A Helical Minibinder Against a Bacterial Peroxiredoxin

A tyrosine stood out from one helix of the target, a bacterial peroxiredoxin, with nonpolar side chains nearby and an arginine and a lysine one turn along. A 63-residue minibinder was modelled against this surface. All structures and outcomes here were computed, with each verdict coming from a prediction and none from an experiment.

Target sequence: MSDRSVSVRFDAASAAYATRIEVGAHVLTADEPAAVGGGDTGPTPGELLLSALGSCTAITLRMYAQRKQWPLTGIEVAVSYGEDDKNKTVILRDVRIEGALDATQRERLLQVANACPVHKILTGTVEIPTTLS

Starting binder: DEILERLDSFARDFLRENGPGSKEEAEERLEELKANPDGDKEEIIQLEIYLDFYDMFMEMLNQ

Folding the sequences together gives this model.
């Protein structure tokens, strides 16, 4: 199976920085806050990046708990940018889980969070070949 | 390679990013590390997670 591509666009009718994101049948809006001239009609691009990490983390942990038949009944992943550092970007990830899991199971889930594919992409080297037409 | 082509992107990315490329290599490495009292405990954990996900994804393909 191949990945679907993502289409992102605006046209003359789009307000401010609002952009339409399409992938398959799914439609989202990205924007910027009013303070920088946006319409605040959707998350910023940076917030979408955090959302990708958060959702990947949650999905990976849920898959693992299901495999192990552990009683994971809920998860919340809070993701934010850390303080600015010219040498690196810091992304803070706080994972809260619900369910009757013991300390060993919770420690294993922490280890599993570091294995999610988006985590690996963000901590590795990325090339972005670009064309303009 | 045939197995990776049959997996969806999440599973394929997971297996490529978290292990040595094959179940057999991961099992051999895990056995080697466990036989050594000074074996890298973090690598042991990573290989155990890799193998659990590997088996899970293969079960999904057989359904």
């Amino acid at each position: 199976m191949s990945d679907r591509s993502v289409s992102v666009r605006f046209d003359a009718a789009s307000a401010a920085y609002a952009t339409r994101i399409e992938v398959g049948a799914h439609v989202l809006t990205a924007d910027e806050p009013a303070a920088v001239g946006g319409g605040d009609t959707g998350p910023t691009p940076g917030e979408l990046l955090l959302s990708a990490l958060g959702s990947c983390t949650a999905i990976t942990l849920r898959m693992y708990a299901q495999r192990k038949q552990w009683p994971l009944t809920g998860i919340e992943v809070a993701v934010s940018y850390g303080e600015d550092d010219k040498n690196k970007t810091v992304i803070l990830r706080d994972v809260r889980i619900e369910g009757a899991l013991d300390a060993t199971q919770r420690e294993r889930l922490l280890q599993v969070a570091n294995a999610c594919p988006v985590h690996k992409i963000l901590t590795g080297t990325v090339e972005i070949p670009t064309t303009l037409s | 390679d045939e197995i990776l082509e049959r997996l969806d992107s999440f599973a394929r990315d997971f297996l490529r990013e978290n292990g040595p490329g094959s179940k057999e290599e991961a099992e051999e490495r895990l056995e080697e590390l466990k036989a050594n009292p000074d074996g890298d405990k973090e690598e042991i954990i990573q290989l155990e997670i890799y193998l659990d996900f590997y088996d899970m994804f293969m079960e999904m393909l057989n359904q």

The tyrosine was the target's Tyr64. One binder helix, carrying Ile49, Asp52 and Phe53, lay along it and the target's Val112. Another, carrying Phe10 and Phe14, covered the target's Pro117. Each trial altered the incumbent, the best binder up to that point.

Trial 1 combined p.Ser9Lys, p.Ile45Glu and p.Phe53Asn, and the model found the variant far less likely to bind. No reliable complex emerged. Binder Ser9 had hydrogen-bonded to target Asp3, Ile45 had rested on target Gln111, and Phe53 had covered target Thr60, Tyr64 and Val112. Exchanging that ring for a small amide was plausibly costly, though its effect was not isolated.

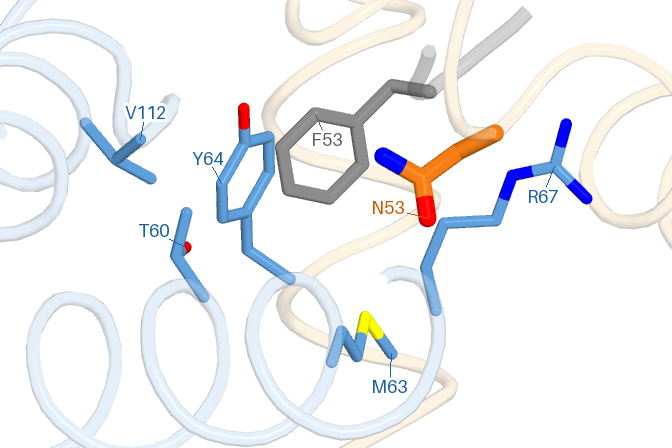
The p.Phe53Asn substitution, overlaid on the earlier pose near target Thr60, Tyr64 and Val112, with the old side chain gray, the new one orange and target residues blue. Each close-up shows one of several predicted models, with close polar atoms joined by dashes; the text counts only contacts that most of the models share.

Trial 2 made p.Asp13Asn and p.Ile45Ala, giving a design more likely to bind, by the model. Binder position 13 eased away from target Pro117, and position 45, formerly against target Gln111, only grazed it and Arg108. Binder Ile49 meanwhile reached target Tyr64. Losing a charge beside proline or shedding bulk may have helped the helices settle. Both substitutions were kept.

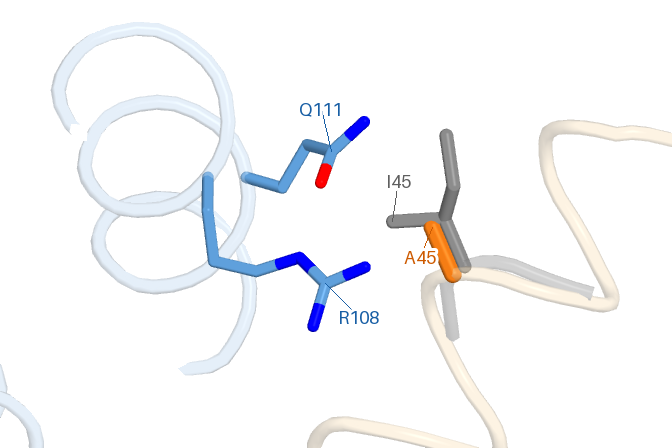
The p.Ile45Ala substitution beside target Arg108 and Gln111.

In trial 3, p.Ile49Trp and p.Asp55Trp left the binder far less likely to bind in the prediction, with no dependable placement. Binder Ile49 had fitted among target Tyr64, Arg108, Gln111 and Val112, while Asp55 had paired with target Arg67. One indole may have crowded a snug site, and the other removed a complementary charge.

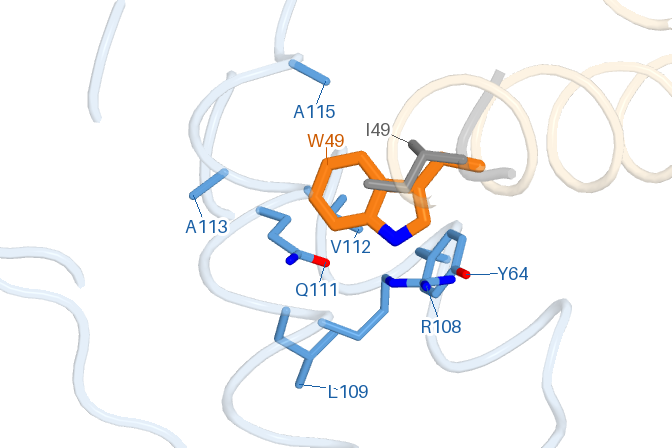
The p.Ile49Trp substitution, overlaid on the earlier pose among target Tyr64, Arg108, Gln111 and Val112.

Trial 4 tested p.Phe10Val alone, and the model judged binding less likely. It could no longer place the binder with confidence. The ring had spanned target Thr60, Met63 and Pro117, and valine, although also hydrophobic, was probably too short to bridge them.

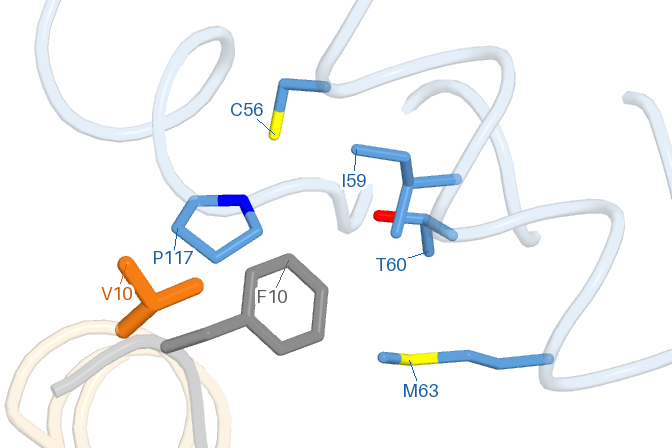
The p.Phe10Val substitution, overlaid on the earlier pose near target Thr60, Met63 and Pro117.

With p.Glu17Leu, trial 5 produced a binder predicted to be more likely to bind. The glutamate had lain against target Lys120 without forming a salt bridge. Leucine held that contact and added target Ile121, although binder Ser9 let go of target Asp3. The lysine's hydrocarbon stem apparently suited a nonpolar partner, and Leu17 joined the incumbent.

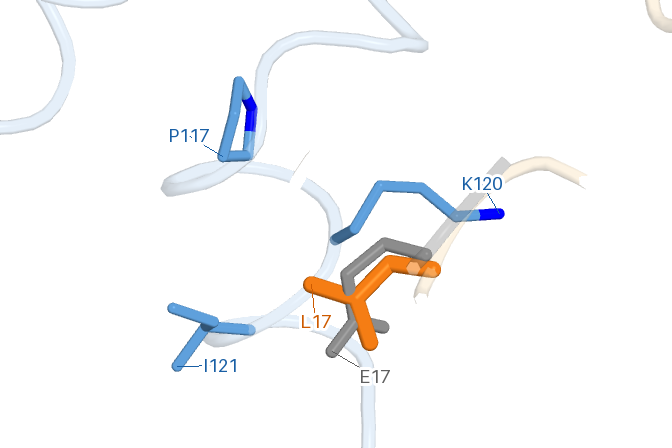
The p.Glu17Leu substitution beside target Pro117, Lys120 and Ile121.

Trial 6 paired p.Asn13Phe with p.Ile49Glu, and binding became far less likely, by the model. Binder Phe13 lay on target Pro117, as asparagine had. Glu49 left target Gln111 and formed a salt bridge with Arg108, while binder Glu48 lost its own bridge there. Binder Asp52 also lost its hydrogen bond to target Tyr64. The new ion pair seemed merely to replace an old one, while putting charge beside target Val112.

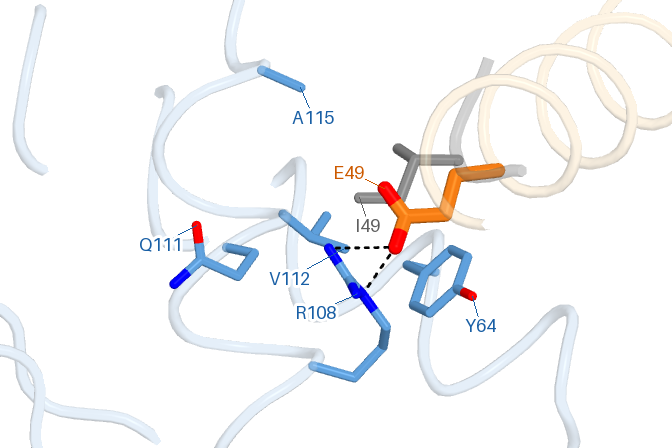
The p.Ile49Glu substitution among target Tyr64, Arg108 and Val112.

Trial 7 introduced p.Arg12Gln, p.Asp52Gly and p.Met56Phe, a set the model rated less likely to bind. Binder position 12 lost its salt bridge to target Asp3. Gly52 exchanged contacts with target Tyr64 and Lys68 for a backbone hydrogen bond to Arg67. Phe56 covered target Met63 and Arg67 as methionine had, but binder Glu59 parted from Arg67. The lost ion pairs offered one explanation, and glycine's low helix propensity another.

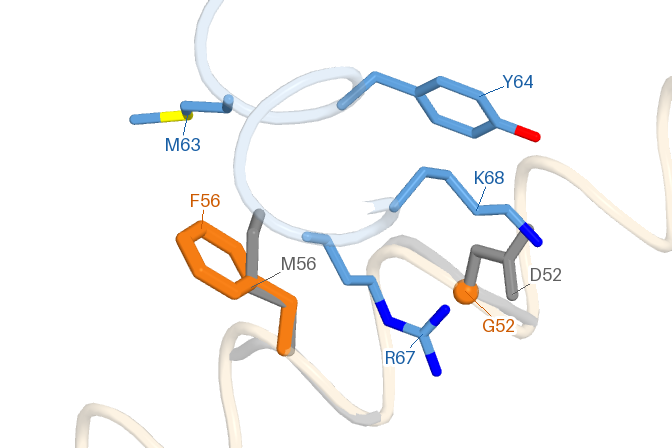
The p.Met56Phe and p.Asp52Gly substitutions facing target Met63, Tyr64, Arg67 and Lys68.

The variant in trial 8, carrying p.Arg12Leu and p.Asn13Gln, was less likely to bind according to the model. Binder Gln13 stayed on target Pro117, but Leu12 found no lasting partner. Binder Ser9 regained its hydrogen bond to target Asp3, apparently a poor replacement for the arginine's salt bridge.

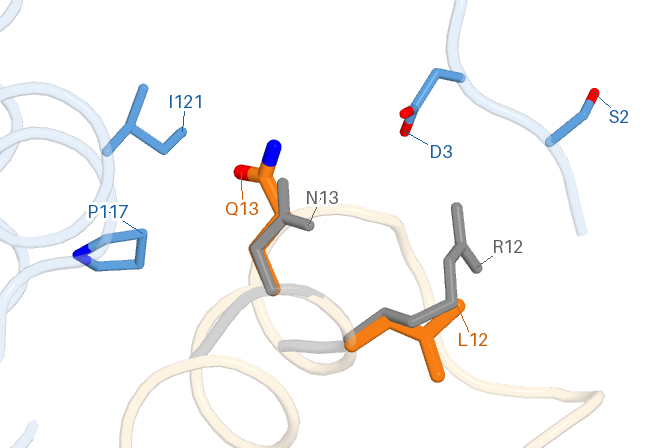
The p.Asn13Gln and p.Arg12Leu substitutions near target Asp3 and Pro117.

Trial 9 made only p.Asp52Glu, and the predicted likelihood of binding hardly moved. The longer acid bridged to target Arg67 as well as Lys68, but gave up the hydrogen bond to Tyr64, and binder Leu17 slipped off target Ile121. Gains and losses may have cancelled, and Asp52 stayed.

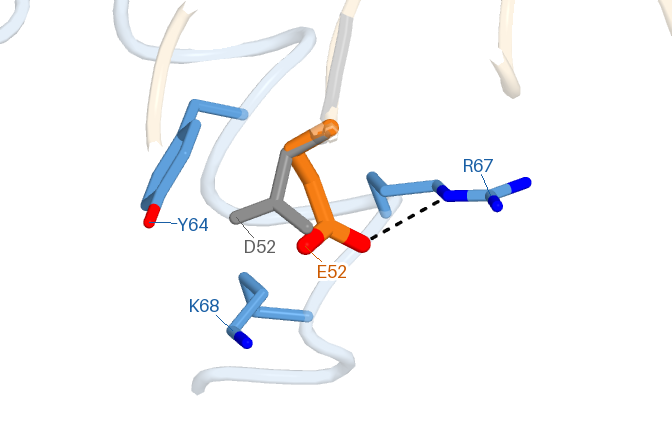
The p.Asp52Glu substitution beside target Tyr64, Arg67 and Lys68.

Trial 10 joined p.Arg12Val, p.Ile49Met and p.Phe53Tyr, and by the model this binder was far less likely to bind. Binder Val12 could not pair with target Asp3. Met49 kept target Val112 and reached Ala115, but abandoned Tyr64, Arg108 and Gln111. Tyr53 hydrogen-bonded to the backbone of target Thr60 while losing Met63. Binder Glu48 and Asp52 also released target Arg108 and Tyr64, respectively, suggesting that even conservative changes could disturb the fit.

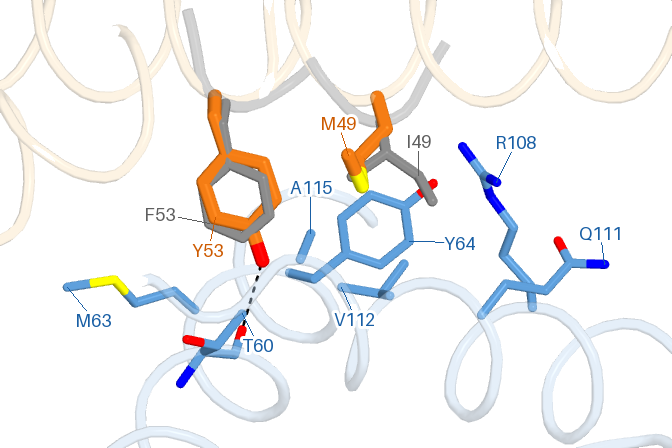
The p.Phe53Tyr and p.Ile49Met substitutions near target Thr60, Tyr64, Val112 and Ala115.

Trial 11 brought p.Ala11Gly, p.Gln46Met and p.Asp52Val, which together made binding more likely in the model. Binder position 11 remained out of contact, while Met46 newly reached target Ala115. Val52 traded the aspartate's polar bonds for packing against target Tyr64 and Arg67. Binder Phe10 gained target Cys56, though Leu17 lost target Ile121. Added nonpolar contact was a plausible cause, and all three were carried forward.

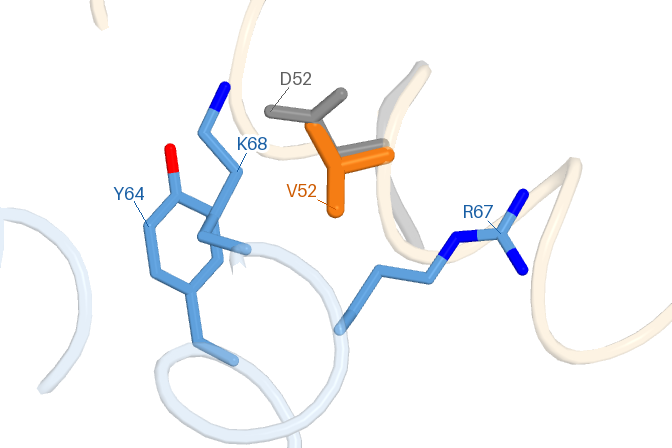
The p.Asp52Val substitution against target Tyr64, Arg67 and Lys68.

In trial 12, p.Lys34Arg, p.Glu59Asp and p.Met60Lys left the design about as likely to bind as before, by the model. Binder positions 34 and 60 had no persistent target partner in either form, and Asp59 preserved the salt bridge to target Arg67. None was adopted.

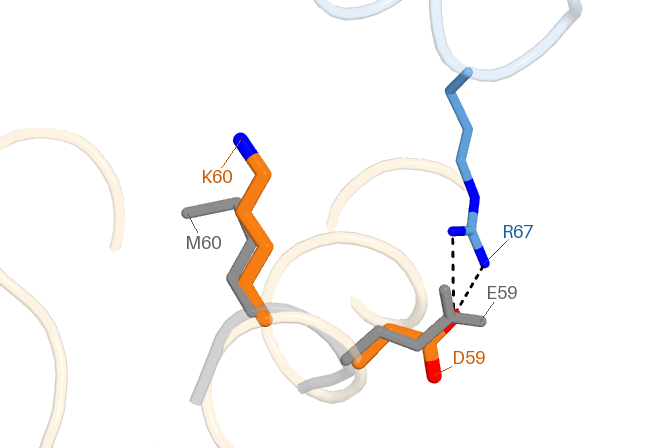
The p.Glu59Asp and p.Met60Lys substitutions, shown with target Arg67.

Trial 13 applied p.Asn13Tyr and p.Val52Ser, and the prediction was that binding would be far less likely. Binder Asn13 had only brushed target Pro117 and Ile121, whereas tyrosine pressed on Ile121. Ser52 surrendered valine's packing on target Tyr64 and Arg67 for a backbone hydrogen bond to Arg67. As with glycine, position 52 may have offered too little side chain to cover the tyrosine.

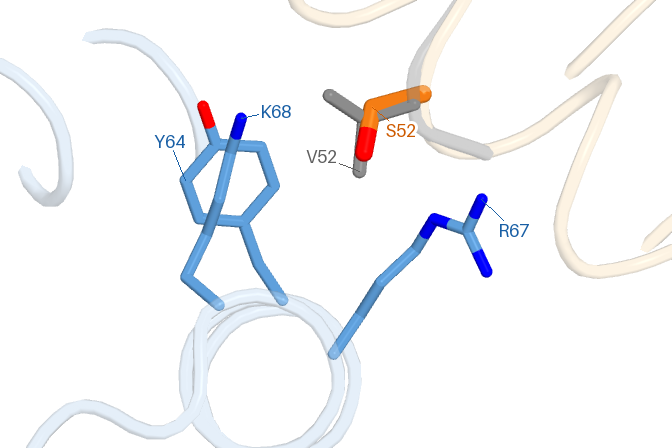
The p.Val52Ser substitution beside target Tyr64, Arg67 and Lys68.

Trial 14 comprised p.Ser9Glu, p.Met58Ala and p.Glu59Asp, and the model considered the result more likely to bind. Binder position 9 still only skimmed target Asp3, position 58 touched nothing consistently, and Asp59 again paired with target Arg67. Binder Val52 gained target Lys68 as Phe10 lost target Cys56. These small shifts did not explain the improvement. The variant became the incumbent.

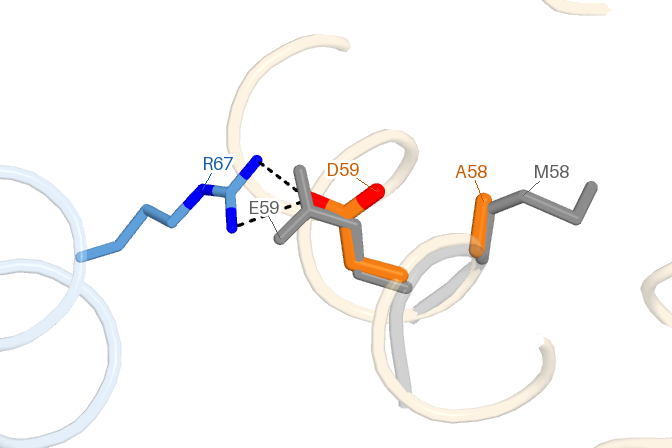
The p.Glu59Asp and p.Met58Ala substitutions, shown with target Arg67.

Trial 15 made p.Arg12Ala and p.Glu48Ala, yielding a binder computed to be far less likely to bind. No trustworthy arrangement was found. Binder Arg12 had paired with target Asp3 and Glu48 with target Arg108, so these salt bridges may jointly have held the helices in register.

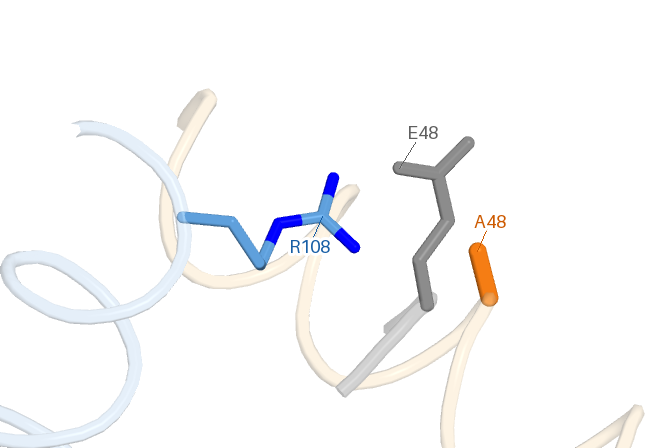
The p.Glu48Ala substitution, overlaid on the earlier pose beside target Arg108.

With p.Phe14Pro, p.Leu17Tyr and p.Asn18Arg, the trial 16 variant was far less likely to bind, by the model, and its position was uncertain. Binder Phe14 had covered target Ala115 and Pro117, Leu17 had rested on target Lys120, and Asn18 had hydrogen-bonded to the backbone of target Ala115. Proline probably distorted the helix, and arginine brought a like charge toward target Lys120.

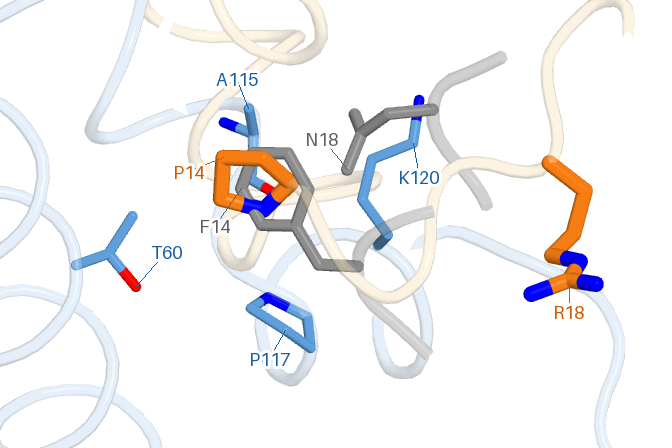
The p.Phe14Pro and p.Asn18Arg substitutions, overlaid on the earlier pose near target Ala115, Pro117 and Lys120.

The best design came from trial 14 and accumulated the substitutions of trials 2, 5, 11 and 14. By the model, it was far more likely to bind than the starting binder, and its interface was confidently predicted.

Final binder: DEILERLDEFGRNFLRLNGPGSKEEAEERLEELKANPDGDKEEIAMLEIYLVFYDMFADMLNQ

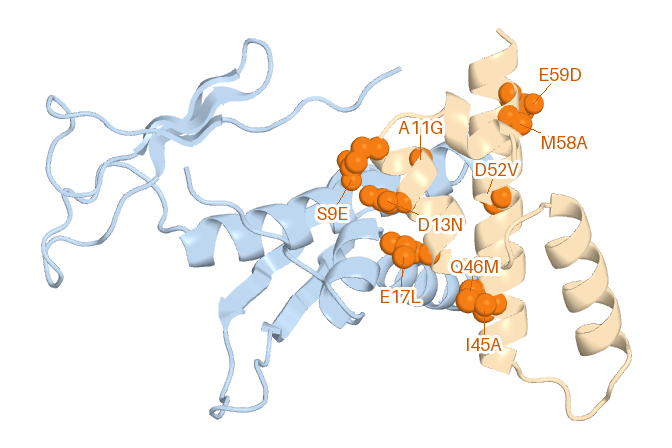
The final complex, with the target pale blue, the binder pale orange and side chains differing from the start as orange spheres.

The predictions favored a nonpolar centre. Binder Phe10 and Phe53 covered target Thr60 and Met63, Phe14 lay on target Pro117, and branched Ile49 and Val52 flanked target Tyr64, with binder Met56 alongside. At the margins, they favored leucine at binder position 17 against target Lys120, and retained Asn18 at the backbone of target Ala115. They also favored complementary charges: binder Arg12 for target Asp3, Glu48 for target Arg108, and either acid at binder position 59 for target Arg67. Shrinking binder Phe10 was disfavored on its own. On the weaker evidence of combined substitutions, so were removing Arg12, replacing Ile49 or Phe53, enlarging Asn13, reducing position 52 to glycine or serine, and putting proline into a contact helix.